Side-chain replacements in a nanobody designed against an HTH tetR-type domain-containing protein

The target was an HTH tetR-type domain-containing protein from Actinomycetes.

Target sequence: MTKLVDRPSERGDRRRADLVDAGLALLAESGWPAVTSRLVATRAGANVGLVHYHFGGMPRLRVEIARRATDLLIRPVVDELVGCPDTGAAVDLIRAAAGRPGDDRAARLTVEITAAAIREPEVGQVLREAFADARRRVADWLGDLRPHWTPARRAATATLLTAALDGLLLHRMLDPDLATDGAVATLAALLTAADD

Starting nanobody sequence: QVQLVESGGGLVQAGGSLRLSCAASGFNIEYDTVRWYRQAPGKEREWVAAILGFWNIAYYADSVKGRFTISRDNAKNTVYLQMNSLKPEDTAVYYCNVVKVLFYGGTEEYWGQGTQVTVSA

Predicted structure:
Amino acid sequence: MTKLVDRPSERGDRRRADLVDAGLALLAESGWPAVTSRLVATRAGANVGLVHYHFGGMPRLRVEIARRATDLLIRPVVDELVGCPDTGAAVDLIRAAAGRPGDDRAARLTVEITAAAIREPEVGQVLREAFADARRRVADWLGDLRPHWTPARRAATATLLTAALDGLLLHRMLDPDLATDGAVATLAALLTAADD
Amino acid sequence: QVQLVESGGGLVQAGGSLRLSCAASGFNIEYDTVRWYRQAPGKEREWVAAILGFWNIAYYADSVKGRFTISRDNAKNTVYLQMNSLKPEDTAVYYCNVVKVLFYGGTEEYWGQGTQVTVSA
Repeated sequence: MTKLVDRPSERGDRRRADLVDAGLALLAESGWPAVTSRLVATRAGANVGLVHYHFGGMPRLRVEIARRATDLLIRPVVDELVGCPDTGAAVDLIRAAAGRPGDDRAARLTVEITAAAIREPEVGQVLREAFADARRRVADWLGDLRPHWTPARRAATATLLTAALDGLLLHRMLDPDLATDGAVATLAALLTAADD
Repeated sequence: QVQLVESGGGLVQAGGSLRLSCAASGFNIEYDTVRWYRQAPGKEREWVAAILGFWNIAYYADSVKGRFTISRDNAKNTVYLQMNSLKPEDTAVYYCNVVKVLFYGGTEEYWGQGTQVTVSA
């Protein structure tokens, strides 16, 4: 089927997506000081006025960059984890995640979004909701794997696991040679521990 | 329009190696999860390997661990599957699958046409 003319709403959505992805790229490369309406528009090959037109300005654009970042950084990992049929597959994924290089753009993006989340209430809400959703999905998945765990145990384990992976990433950003295999083995023991 | 093209399949003797490619056109897969599946004649399609999203986390099915390596080259918008120590049991059509994270937060799946790998005894 040949697409010759986009509908107006689809064209507007693509323009917003281009601006958000440009902002995300600048953020991952150079941090928040590089994320200005002018630099975003230049990166997207767009007129500076389009940031105002589509978002009303930088505050809304920053919120949408954060939403995009959480969709790219958090949800895919959770999707793959909760798709694991057993704790062995899950531990393999966790080990791979814990061993991520701390000096790549995804690690930088994580830190930059978190810093903004602390300073800006609307960015904070986006990240808080994404983490809450991740913890809930992990807890539900743990309930499927360990049906005799209490809801409190599932929730606590989900919180610890997600927090530990974020913490390990932070430490590896500062100490790229930090070995994580022992930490992962310790976390894995929590997933296989008997009730109580 | 989104298109995935697998290549690199062929006939190889047991113990040999092949490198499969999955090249995307019409969209950038830099941010997306890419998976390899395979389907042998008369069998259901099975997952082989994945390189996960923006993080580039690679992980594998037990049957291929240690023999296959998945990697991504963002400059070429291509994902590779390096297959070493091939066995006749690896004979299958290999499919590339992309899970694209949409701007709105949803996902879409795309599949390539497949490339045949035949491993002779």

All structures and effects described here were predicted by a model, and none was measured in an experiment.

The first mutant, Y31R in CDR1, scored far below its parent, the starting design. Tyr31 had rested against Leu24 and Leu72 of the target. Arginine kept the Leu72 contact and formed a salt bridge with target Asp21, but lost Leu24, and the binder's Glu30 and Trp55 also lost some packing. The new charge pair was apparently a poor exchange for an aromatic ring on this hydrophobic patch.

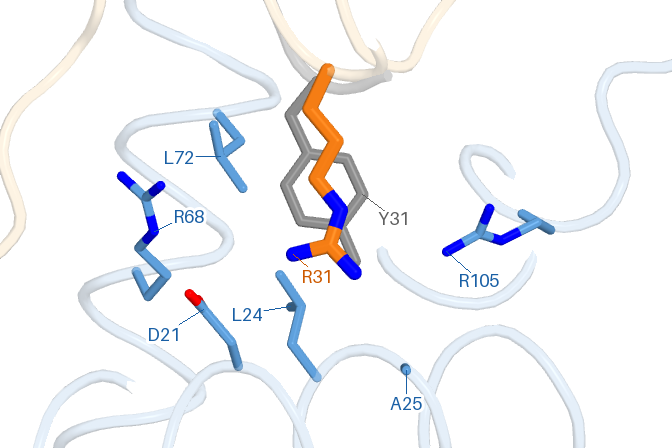
Y31R, with the old side chain in gray, the new one in orange and target residues, including Asp21, Leu24 and Leu72, in blue. The close-ups each come from a single predicted structure, whose polar contacts are dashed; only those that persist from model to model count as bonds in the text.

A58V in CDR2 was expected to leave affinity about unchanged. Alanine and valine both only grazed target Ala96, so the added bulk found little to engage. The binder's Phe54 lost its contact with target Leu73 at no evident cost.

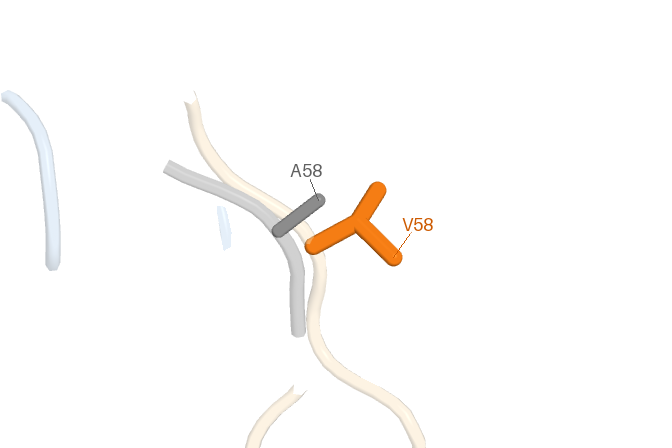
A58V, with no target residue near enough to be drawn.

Y59D, also in CDR2, made the nanobody less likely to bind, by the model. Tyr59 had lain against Glu80 and Leu93 of the target. Aspartate gave up both packing contacts and placed a negative charge near Glu80, which probably repelled it. Packing by the binder's Glu30 and Trp55 was reduced as well.

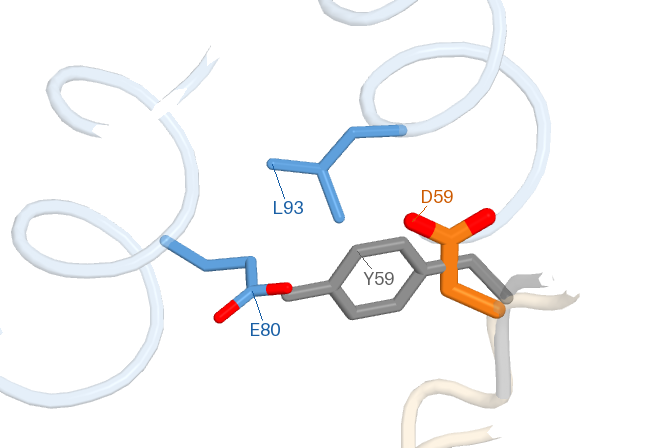
Y59D beside target Glu80 and Leu93.

With Y59N, the mutant scored about level with the parent. Asparagine donated a hydrogen bond to target Glu80 and still reached Leu93. Because asparagine and aspartate are nearly the same size, the comparison suggested that aspartate had been penalized more for its charge than for the missing ring.

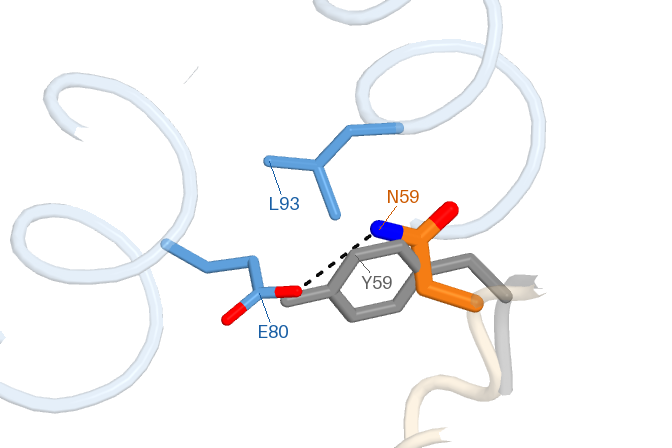
Y59N with Glu80 and Leu93 of the target.

In CDR3, V101N made no clear difference to predicted affinity. Valine's packing against target Asp71 and Leu72 gave way to a hydrogen bond with target Arg75, while the backbone hydrogen bond to Arg68 persisted. The polar gain may have offset the nonpolar loss, and the starting design remained the parent.

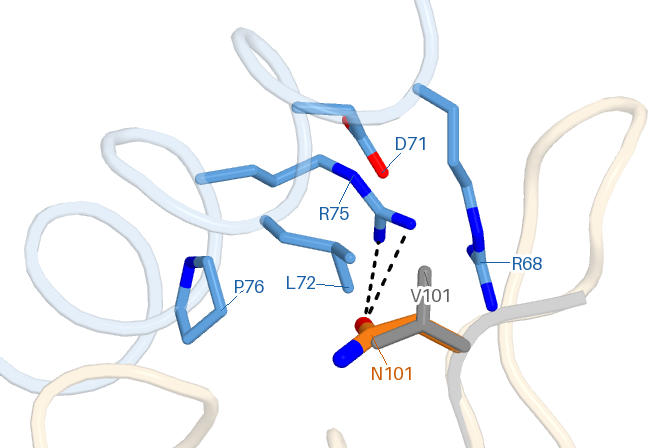
V101N among target Arg68, Asp71, Leu72 and Arg75.

The CDR2 replacement L52I was expected to enhance affinity. Leu52 had packed only against target Glu80, whereas isoleucine also reached Pro76 and Val77 on the same helix. The two side chains are isomers, so the benefit probably came from shape: isoleucine branches closer to the backbone, which seemed to suit this nonpolar surface. Although the binder's Glu30 lost its packing against target Arg105, this mutant became the parent.

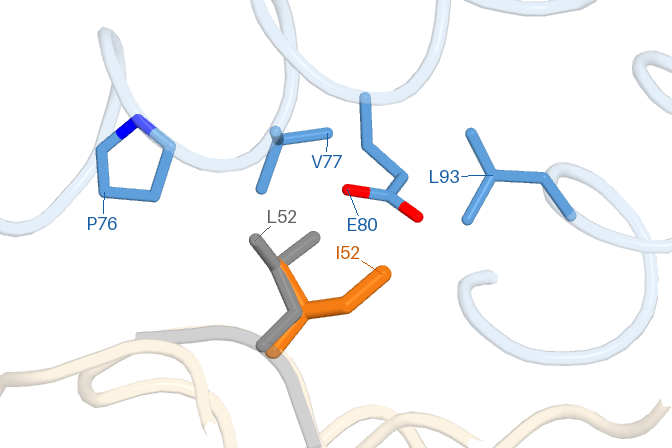
L52I with target Pro76, Val77, Glu80 and Leu93.

F54Y, in the same loop, scored far below the new parent. Phe54 had contacted Leu73, Arg105, Ala106 and Leu109 of the target, and tyrosine retained only Ala106. The nanobody shifted on the target, and its Tyr31, Trp55 and Val101 each lost packing. A hydroxyl is costly to bury without a partner, and this largely hydrophobic site may have been unable to accommodate one.

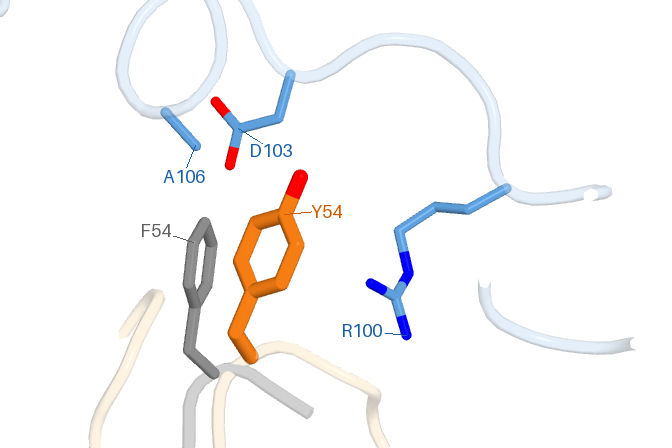
F54Y, with the old binder laid onto the new pose, near target Arg100, Asp103 and Ala106.

F54I gave a nanobody that was more likely to bind, by the model. Isoleucine kept target Leu73 and Ala106 but no longer reached Arg105 or Leu109. Elsewhere, the binder's Tyr31 gained a hydrogen bond to target Arg105, and its Val101 exchanged packing on target Asp71 for Arg75. The reduced contacts at position 54 did not themselves explain the gain, though a compact nonpolar side chain may have let neighboring residues settle better. The parent now carried L52I+F54I.

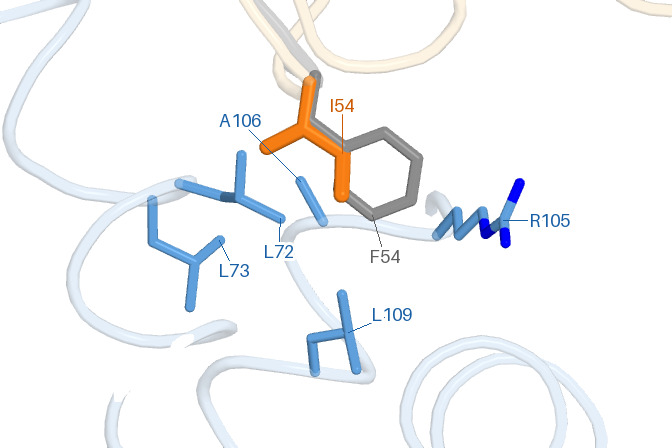
F54I among target Leu72, Leu73, Arg105, Ala106 and Leu109.

Y59F scored about the same as this parent, in which the Tyr59 hydroxyl formed a hydrogen bond with target Glu80. Phenylalanine lost its hold on Glu80 and lay against target Asp92 and Leu93, and the bond between binder Tyr31 and target Arg105 disappeared. Neither hydrogen bond therefore seemed essential.

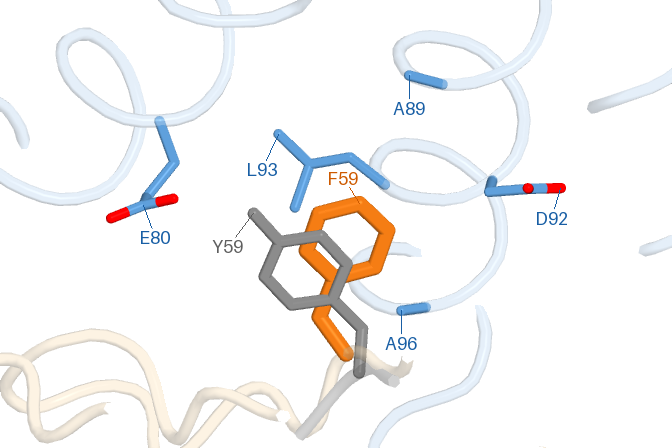
Y59F near target Glu80, Asp92 and Leu93.

Little change in affinity was expected from Y104R in CDR3. Tyr104 had formed hydrogen bonds with target Asp13 and Arg16, whereas arginine merely brushed Asp13 and made no salt bridge. New packing between the binder's Phe103 and target Arg16 may have compensated, or the tyrosine contacts may have been worth little.

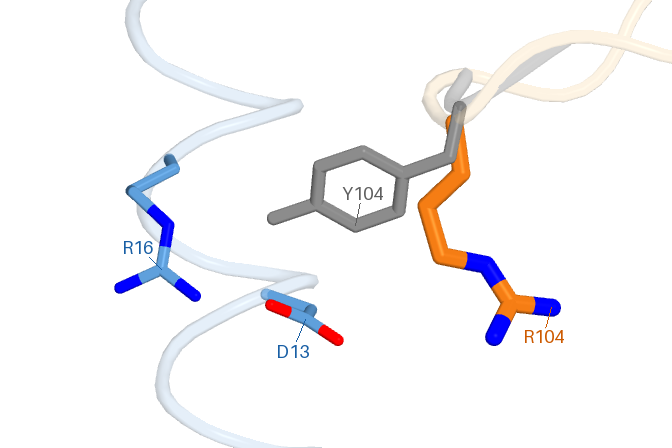
Y104R beside target Asp13 and Arg16.

I52R was expected to reduce affinity greatly. Ile52 had fitted against target Pro76, Val77 and Glu80, but the model could not place the arginine mutant on the target with any confidence, so no new contacts could be assigned. Despite the nearby glutamate, a long charged side chain was presumably ill suited to a site that had accepted leucine and favored isoleucine.

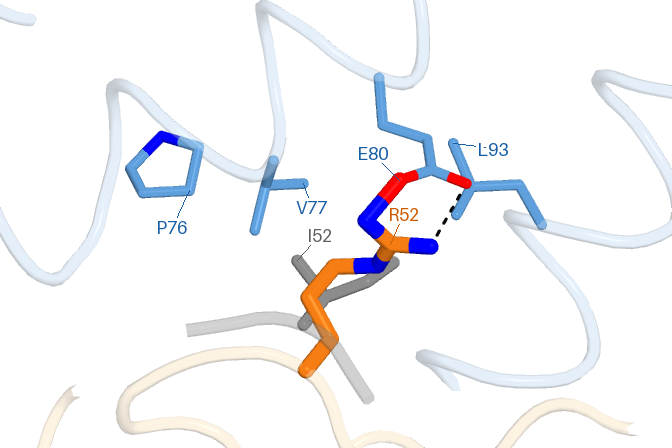
I52R with target Pro76, Val77, Glu80 and Leu93.

The A58M mutant was about as likely to bind as the parent, by the model. Methionine, like alanine and valine, made only glancing contact with target Ala96, which suggested that this CDR2 side chain lay largely outside the interface.

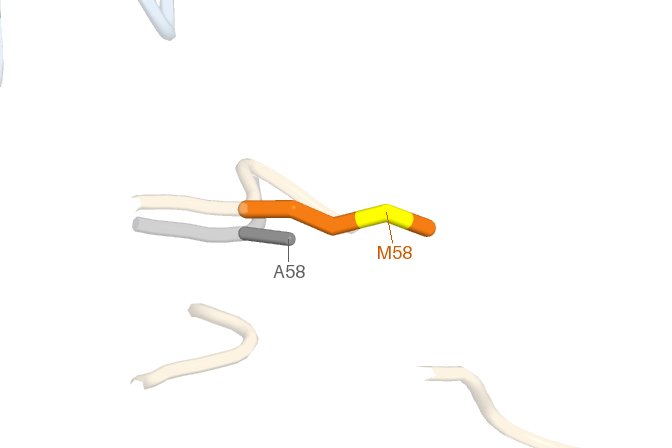
A58M, with no target residue within drawing distance.

L102F in CDR3 scored below the parent. The backbone of Leu102 had formed a hydrogen bond with target Arg68, and with phenylalanine only a marginal contact remained. The binder also lost the packing of Val101 on target Leu72 and of Ile57 on target Arg100, along with the bond from Tyr104 to target Asp13. The larger ring may have displaced the loop, an example of how a side chain can matter even where the contact is made by the backbone.

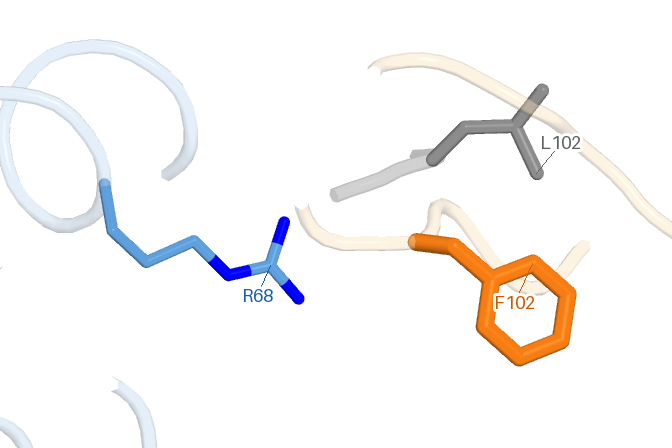
L102F next to target Arg68.

By the model, W55Y in CDR2 left the nanobody far less likely to bind. Tyrosine preserved the hydrogen bond to the backbone of target Leu73 and the packing against Leu73, Val77, Arg100 and Ala106. It fell short of target Ala107 and Leu169, however, and lost the backbone hydrogen bond to Arg100. The binder's Ile57 also left Arg100, and its Tyr31 no longer bonded to target Arg105. This pocket appeared to need the full two-ring indole of tryptophan to fill it.

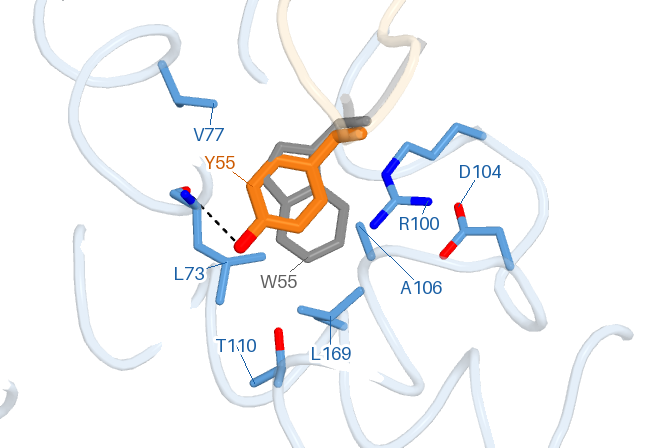
W55Y among target Leu73, Val77, Arg100, Ala106 and Leu169.

Y104G scored on a par with the parent. Glycine made no persistent contact with the target, so the hydrogen bonds to Asp13 and Arg16 were simply removed. Together with Y104R, this implied that the tyrosine added little, perhaps because water can satisfy the same polar groups about as well.

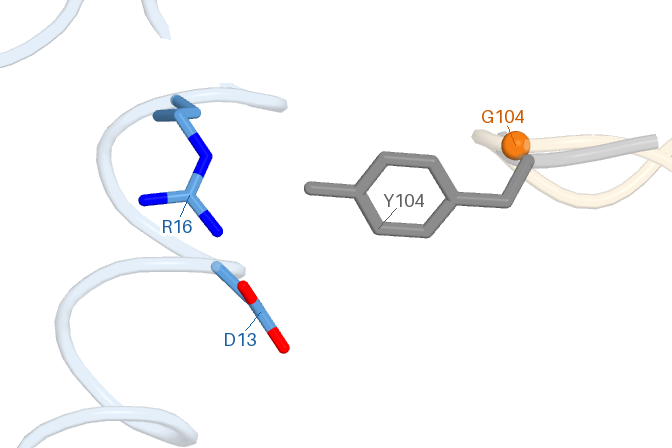
Y104G with target Asp13 and Arg16.

G53P in CDR2 was not expected to alter affinity appreciably. Gly53 had scarcely touched target Pro76, and proline had no stable contact of its own. The binder's Thr33, Trp47 and Tyr59 gained packing on target Glu80, Ala89 and Asp92, respectively, while its Tyr31, Ile54 and Trp55 lost target Leu24, Ala106 and Val77. These changes seemed to cancel, and the replacement was not kept.

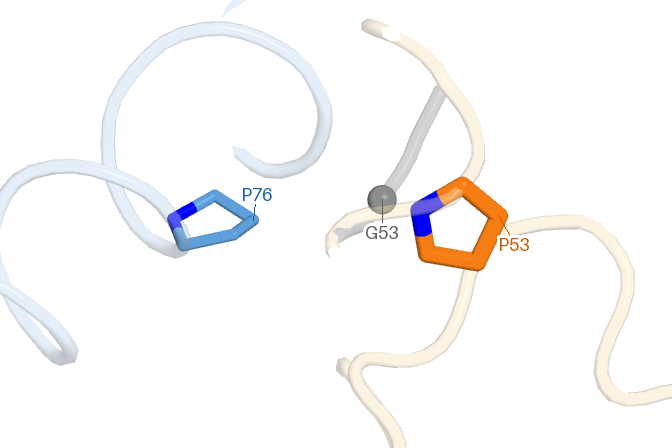
G53P near target Pro76.

The best design overall was thus L52I+F54I, which scored far above the starting nanobody and had a confidently predicted interface.

Final nanobody sequence: QVQLVESGGGLVQAGGSLRLSCAASGFNIEYDTVRWYRQAPGKEREWVAAIIGIWNIAYYADSVKGRFTISRDNAKNTVYLQMNSLKPEDTAVYYCNVVKVLFYGGTEEYWGQGTQVTVSA

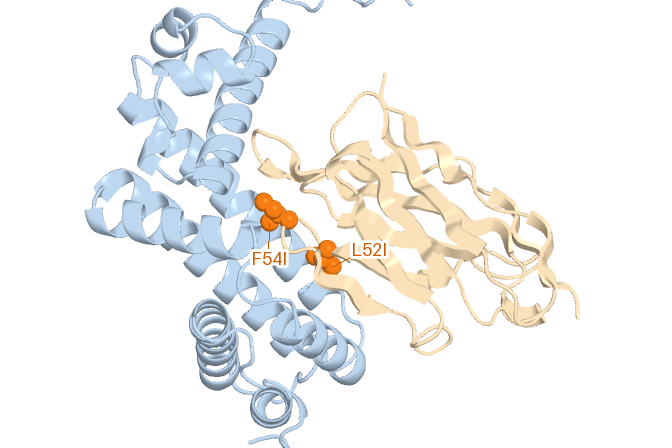
The whole final complex, with the target in pale blue, the binder in pale orange and the side chains of L52I+F54I as orange spheres.

Taken together, the predictions favored a binder built around a closely fitted, hydrophobic CDR2. Isoleucine was preferred at position 52, against target Pro76, Val77 and Glu80, and at position 54, against Leu73 and Ala106, while tryptophan at 55 reached as far as target Ala107 and Leu169. Outside this loop they favored tyrosine at 31, on target Leu24 and Leu72, and leucine at 102, with the backbone of residues 101 and 102 bonded to target Arg68. Salt bridges from the binder's Glu30, Arg35 and Lys65 to target Arg105, Glu80 and Asp92 accompanied this core, as did packing by its Ile57 and Phe103, but none of these residues was varied.

Binder position 59 accepted tyrosine, phenylalanine or asparagine, and positions 53, 58, 101 and 104 tolerated the replacements tried without benefit. The predictions argued against arginine at 31 or 52, a hydroxyl-bearing ring at 54, a smaller ring at 55, phenylalanine at 102 and a negative charge at 59 beside target Glu80.